The starting design is an 83-residue minibinder that rests its second and third helices and nearby loops against a Nudix hydrolase domain-containing protein from Reinekea. All structures here are models, so every effect on binding is a prediction and none is a measurement.

Target sequence: MSKIHIVTWGNADYQLQWVLPEDIPKDSKITTAHGYCFKGDDLLVVENHRGFELPGGHLDPGEGYEAAFKREVLEEACVHVGSVVLLGYIRVEPMLKIFTSKYPAVSYMAFCSSVVKKEEEYSPVHECVSRKYISPMEIRVVHHHWYDIYEPSLLSAVA

Starting binder: NNGAGLSKEELQAAIEKEAKKLIAKYQADPAALTDKDLKIAFDKLKAKVEKKVGDPKIIEEYLQLIRDRLEVIYEKYVLPDYQ

The binder covers two patches. At one, its Pro30, Leu33 and Asp35 hydrogen-bond to target Asn11, its Lys36 forms a salt bridge with target Asp13, and its tail lies against target Trp9 and Tyr14. At the other, binder Leu38, Phe42, Arg67, Tyr74 and their neighbors meet a target loop bearing Leu96, Ile98 and Phe99. Each candidate is a set of binder mutations, compared with the reference, the best design so far.

Problem: What does A31D/P80A do to the starting design?

Solution: Predicted affinity increases, and this candidate becomes the reference. Binder position 31, in a loop, only grazes target Asn11 either way. In the tail, Pro80 packs against target Tyr14, whereas Ala80 also reaches Trp9 and makes a backbone hydrogen bond to Tyr14. Replacing proline frees the backbone and restores an amide hydrogen, which may explain the gain, though neither mutation is tested alone.

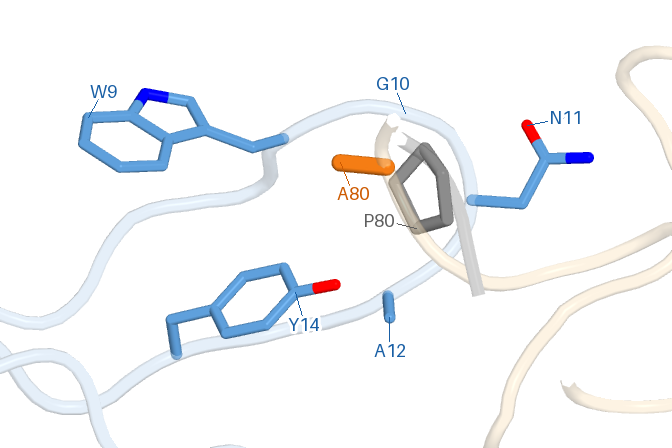
P80A near target Trp9 and Tyr14, with the old side chain gray, the new one orange and target residues blue. Only one of the repeated predictions is pictured each time, with dashes for its possible hydrogen bonds; a bond that most other predictions lack is treated as absent in the text.

Problem: How does K36S/R67T fare?

Solution: This is a far poorer predicted binder, with no reliable placement on the target. In the reference, Lys36 on helix 2 pairs with target Asp13, while Arg67 on helix 3 hydrogen-bonds to the backbone of target Ile98 and lies along Phe99 and Thr100. Serine and threonine are short and uncharged, so both patches may suffer at once.

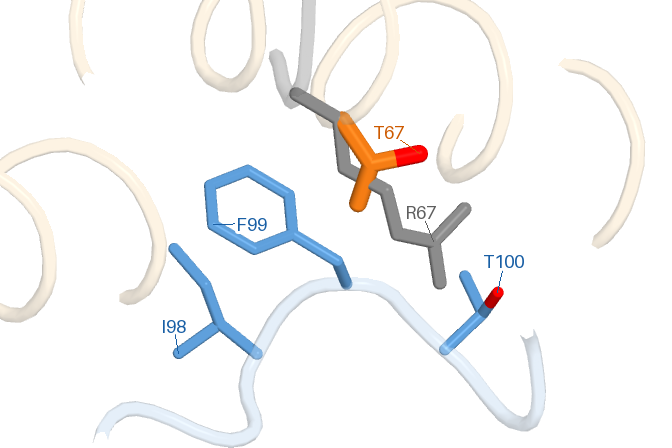
R67T beside target Ile98, Phe99 and Thr100.

Problem: What follows from T34Y/R67A?

Solution: Predicted affinity decreases. In the binder's loop, Tyr34 packs on target Asn11, which threonine only brushed, and new contacts appear with target Pro94 and Met109. Ala67, however, gives up arginine's hydrogen bond and scarcely reaches the target loop. The lost contact at 67 probably outweighs the additions.

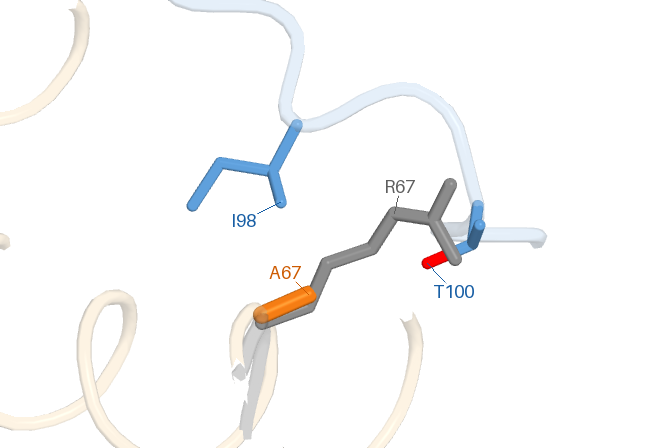
R67A near target Ile98 and Thr100, with the old binder overlaid on the new pose.

Problem: What happens with L33I/D35N/Y77F?

Solution: Predicted affinity falls sharply, and the pose becomes uncertain. All three original residues hydrogen-bond to target Asn11 through backbone atoms. Binder Asp35, on helix 2, also bonds to the backbone of target Asp13 and packs on Ala12 and Leu96. Asparagine would remove a like-charge pairing with Asp13, but any benefit is invisible in this combination.

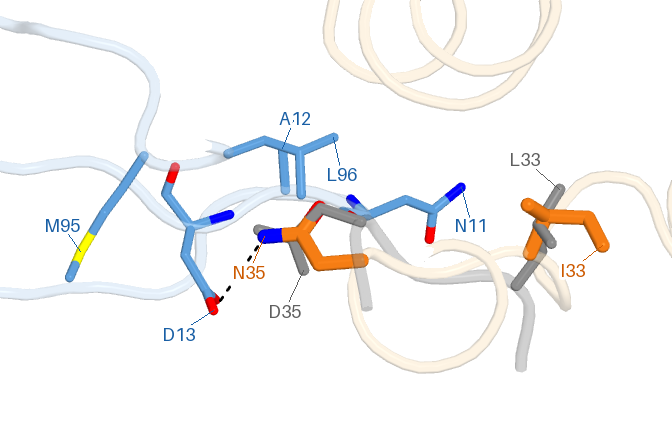
D35N and L33I by target Asn11, Ala12, Asp13 and Leu96.

Problem: What is the effect of F42L/L70I/E71P?

Solution: The candidate is a much poorer predicted binder and lacks a dependable pose. In the reference, Phe42 on helix 2 covers target Ile98, and Leu70 and Glu71 on helix 3 cover target Phe99. Proline tends to disrupt helices, making it a natural suspect, although losing the ring at 42 could matter too.

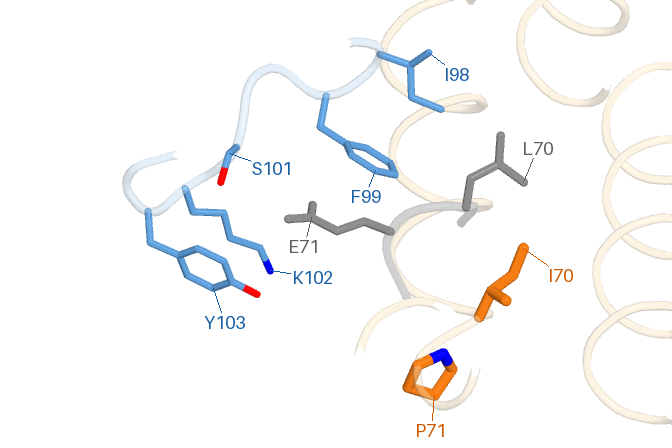
E71P and L70I near target Ile98 and Phe99, with the variant overlaid on the earlier pose.

Problem: Where does D31A/D35S/Q64E lead?

Solution: It brings a large drop in predicted affinity, with no trustworthy pose. D31A just restores the starting residue. Serine is shorter than Asp35 and may not reach the backbone of target Asp13, while Q64E puts a charge on a helix 3 residue that hydrogen-bonds to target Thr100. Their effects cannot be separated.

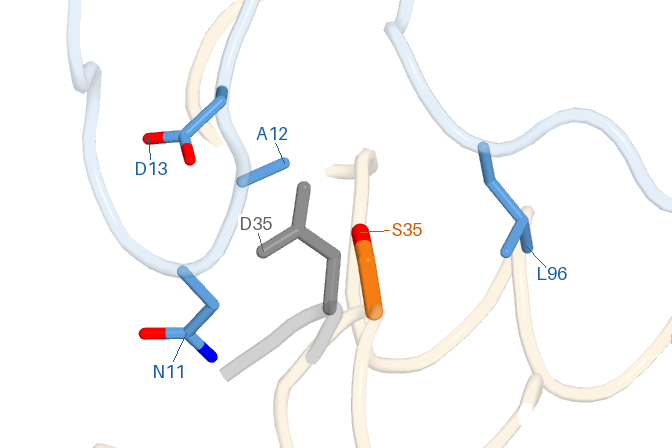
D35S next to target Asn11, Ala12, Asp13 and Leu96.

Problem: How does L33I/L70Y/Y82L compare?

Solution: It is a poorer predicted binder, and its position is unresolved. Isoleucine adds branching next to the backbone at 33, which bonds to target Asn11. Tyrosine adds bulk where Leu70 meets target Phe99, and leucine removes the tail's aromatic ring from target Trp9. Any of these could disturb the fit.

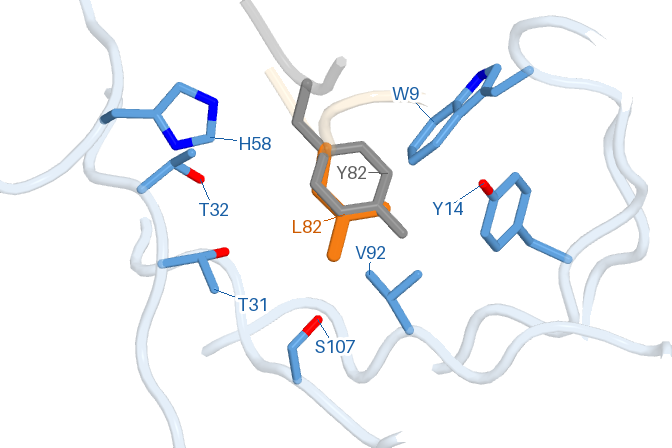
Y82L near target Trp9, Tyr14 and His58.

Problem: What comes of Q64I/E75D/Y82H?

Solution: Predicted affinity decreases greatly, and no convincing pose emerges. Isoleucine cannot make Gln64's side-chain hydrogen bond to target Thr100, and histidine offers target Trp9 a smaller, more polar ring than Tyr82 does. Binder Glu75 has no consistent target contact here, but aspartate is less favorable within a helix.

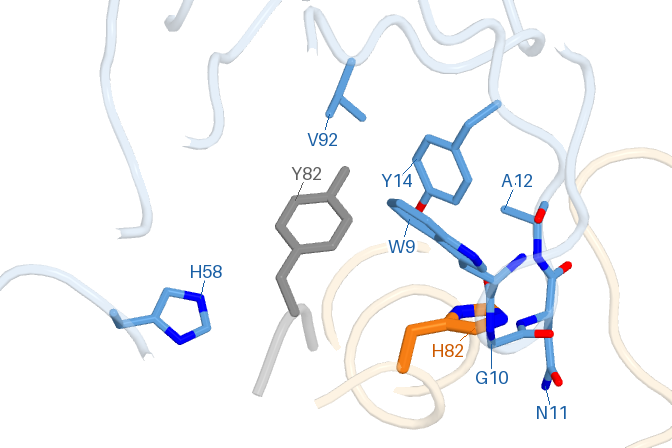
Y82H by target Trp9 and Tyr14, with the variant overlaid on the earlier pose.

Problem: What does D35F/F42N/E75D do?

Solution: The result is a far poorer predicted binder that the model cannot place with confidence. Phenylalanine at 35 has no side-chain hydrogen bond to offer the backbone of target Asp13, and asparagine at 42 replaces a hydrophobic partner of target Ile98 with a polar one. Both look like mismatches, and E75D may add a cost to helix 3.

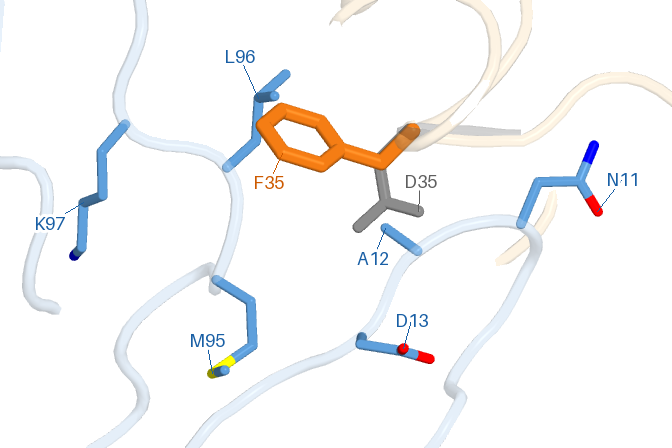
D35F near target Asn11, Asp13 and Leu96, with the variant overlaid on the earlier pose.

Problem: How does the binder respond to N2S/E71Q/Q83F?

Solution: It is a better predicted binder, and all three mutations enter the reference. Ser2, like the asparagine before it, makes no steady contact. Neither does Phe83, where glutamine grazed target His58. The visible change is along helix 3. Gln71 keeps glutamate's packing on target Phe99 and adds Tyr103, which binder Glu75 now touches as well. Binder Leu70 moves from target Phe99 to Ile98, and Tyr74 reaches target Pro104, while the contacts of Lys39 with target Leu96 and of Gln64 with target Thr100 disappear. A neutral amide may suit these aromatic surroundings better than a charge.

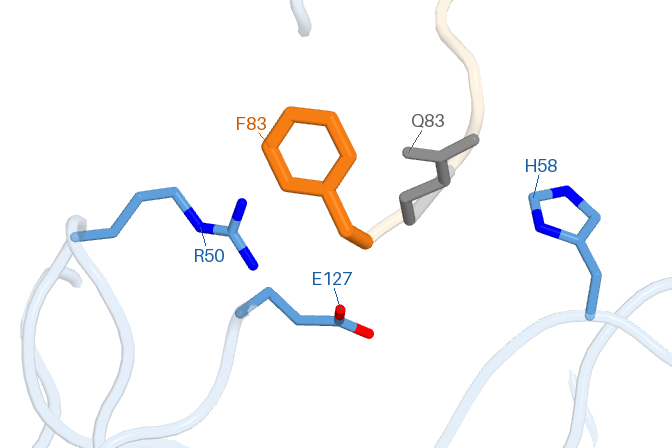
Q83F in the vicinity of target Arg50, His58 and Glu127.

Problem: What happens under L33F/F83M?

Solution: Predicted affinity drops steeply. Phe33 keeps leucine's backbone bond to target Asn11, and Met83 lightly touches target His34, His58 and Met109. Binder Lys39 regains target Leu96, but Glu75 loses its packing and hydrogen bond with target Tyr103, and Tyr74 leaves target Pro104. The contacts at the mutated sites do not explain so large a loss.

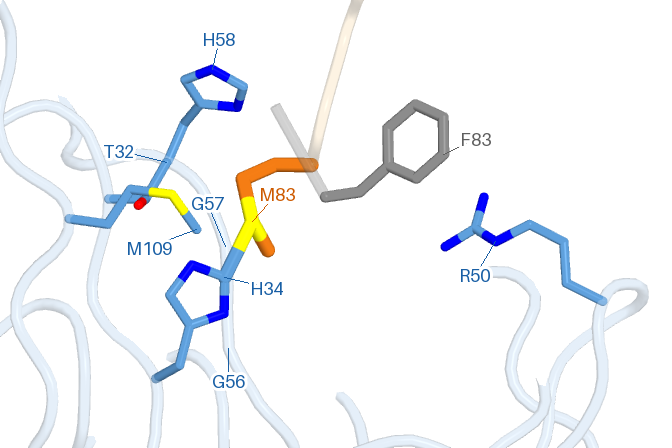
F83M near target His34, His58 and Met109.

Problem: How does D35S/Q71E/F83H turn out?

Solution: It is a much poorer predicted binder, without a settled pose. Serine again shortens the side chain facing target Asp13, glutamate returns a charge beside target Phe99 and Tyr103, and histidine makes the tail's end more polar. Earlier references hold a pose with Glu71, so that reversal alone seems an unlikely explanation.

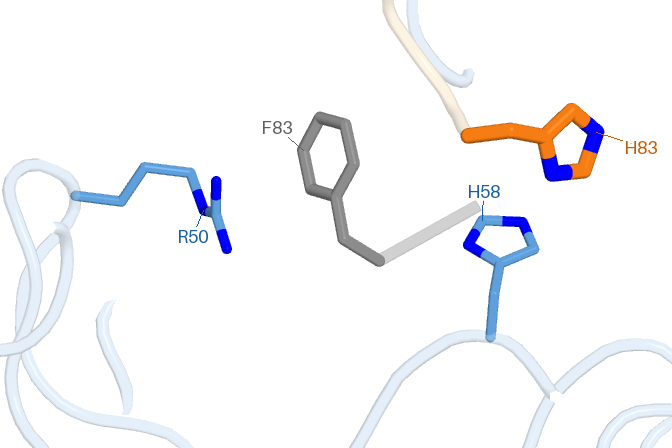
F83H near target Arg50 and His58, with the variant overlaid on the earlier pose.

Problem: What is the effect of K39Q/L65R/R67I?

Solution: Predicted affinity increases, making this the new reference. On helix 2, Lys39 had packed on target Ile98, while Gln39 packs on Leu96 and Lys97 and hydrogen-bonds to the Lys97 backbone. Position 65 stays out of contact. Ile67 gives up arginine's bond to the target Ile98 backbone and its packing on Phe99, and rests on Tyr103 instead. Beside it, binder Asp68 gains a salt bridge with target Lys102 and a hydrogen bond to Tyr103. Binder Glu75 loses its own bond to that tyrosine, and Leu70 and Tyr74 shed some packing. Arginine is therefore replaceable in this setting, perhaps because isoleucine offers more hydrophobic surface than alanine or threonine.

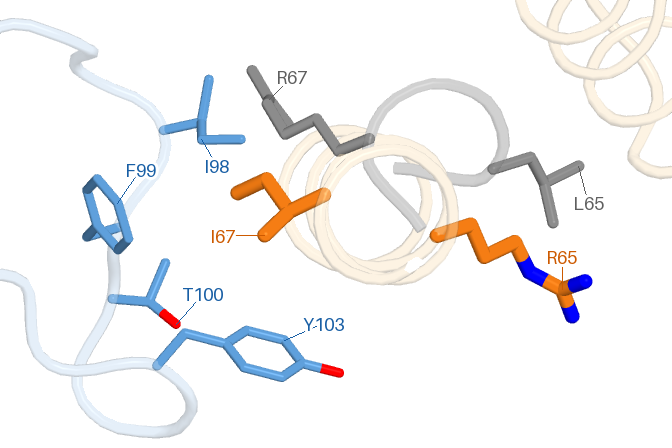
R67I and L65R, shown with target Ile98, Phe99, Thr100 and Tyr103.

Problem: What does D35S/L79I/D81G bring?

Solution: Predicted affinity declines steeply, leaving the pose in doubt. In the tail, Leu79 packs on target Tyr14 and Asp81 skims target His58, and a branched isoleucine and flexible glycine could unsettle this stretch. D35S also recurs, adding to the suspicion that the bond to the target Asp13 backbone needs aspartate.

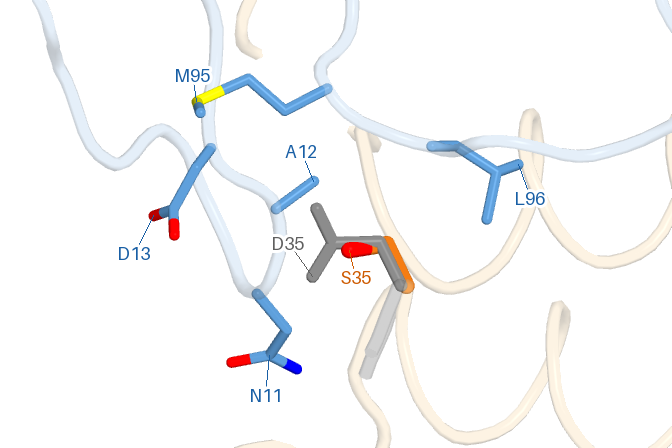
D35S with target Asn11, Ala12, Asp13 and Leu96.

Problem: How does T34A/Q64G/E75F perform?

Solution: This candidate is a far poorer predicted binder, with no clear pose. The original residues make only glancing contacts: Thr34 with target Asn11, Gln64 with target Thr100, Lys102 and Tyr103, and Glu75 with target Tyr103. Those contacts hardly account for the result. Glycine may weaken helix 3, or Thr34 may help cap helix 2.

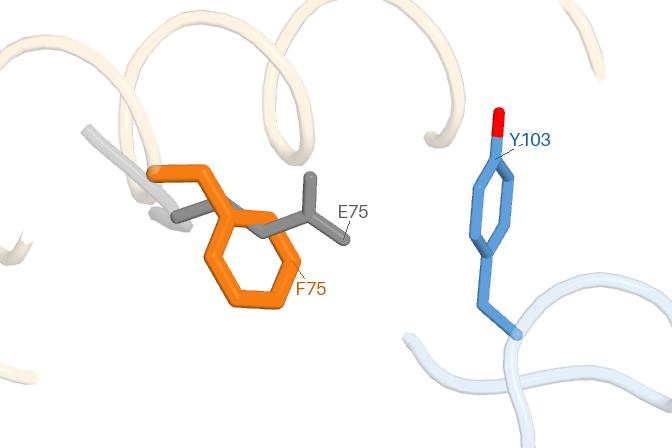
E75F beside target Tyr103, with the variant overlaid on the earlier pose.

Problem: What results from Y26G/F42Y/L79K?

Solution: The candidate is a better predicted binder and becomes the reference. Position 26, on helix 1, has no steady target contact before or after. Tyr42 preserves phenylalanine's packing on target Ile98, while Lys79 has much less contact with target Tyr14 than leucine did. The gains are hydrogen bonds elsewhere: binder Gln71 to the target Ile98 backbone, Tyr74 to target Tyr14, and the Tyr77 backbone to target Asn11. The binder may be seating itself a little differently, but no single mutation can take the credit.

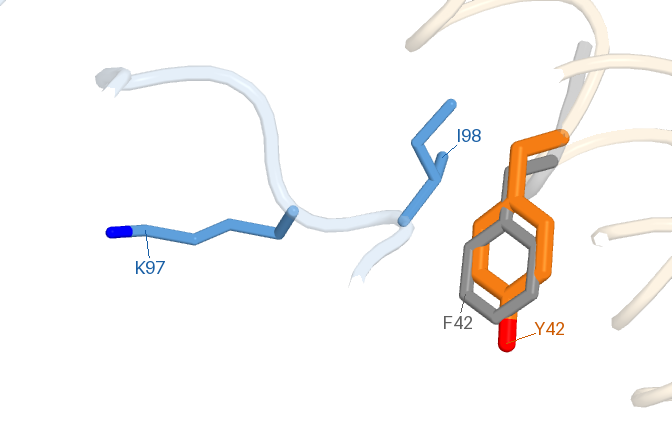
F42Y beside target Lys97 and Ile98.

That candidate is the best overall, a far better predicted binder than the start, with a confidently modeled interface. It carries N2S/Y26G/A31D/K39Q/F42Y/L65R/R67I/E71Q/L79K/P80A/Q83F. In this model, binder Phe83 packs among target Trp9, Tyr14, Val92 and Met109 and makes a backbone hydrogen bond to His58.

Final binder: NSGAGLSKEELQAAIEKEAKKLIAKGQADPDALTDKDLQIAYDKLKAKVEKKVGDPKIIEEYLQRIIDRLQVIYEKYVKADYF

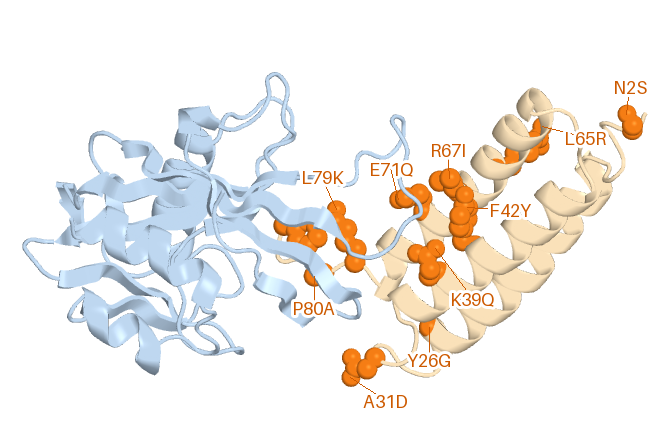
The final complex, with the target pale blue, the binder pale orange and side chains that differ from the start as orange spheres.

The predictions favor a binder that holds both patches. Around target Asn11 and Asp13, that means backbone hydrogen bonds from binder positions 30, 33, 35, 77 and 78, with Leu33, Asp35 and Lys36 left in place. Every candidate that replaces Asp35 is a far poorer predicted binder despite the nearby like charge, although each carries other mutations. Against target Trp9 and Tyr14, the models favor alanine at binder position 80 and aromatic rings at 82 and 83.

Along the target loop from Leu96 to Tyr103, they favor hydrophobic cover from binder Leu38, Ile67, Tyr74 and an aromatic at 42, glutamines at 39 and 71 to bond with the target backbone, and Asp68 to pair with target Lys102. They argue against small side chains at 67, losing the ring at 42 or 82, and proline or glycine in helix 3. Since the mutations all come in groups, these preferences remain inferences.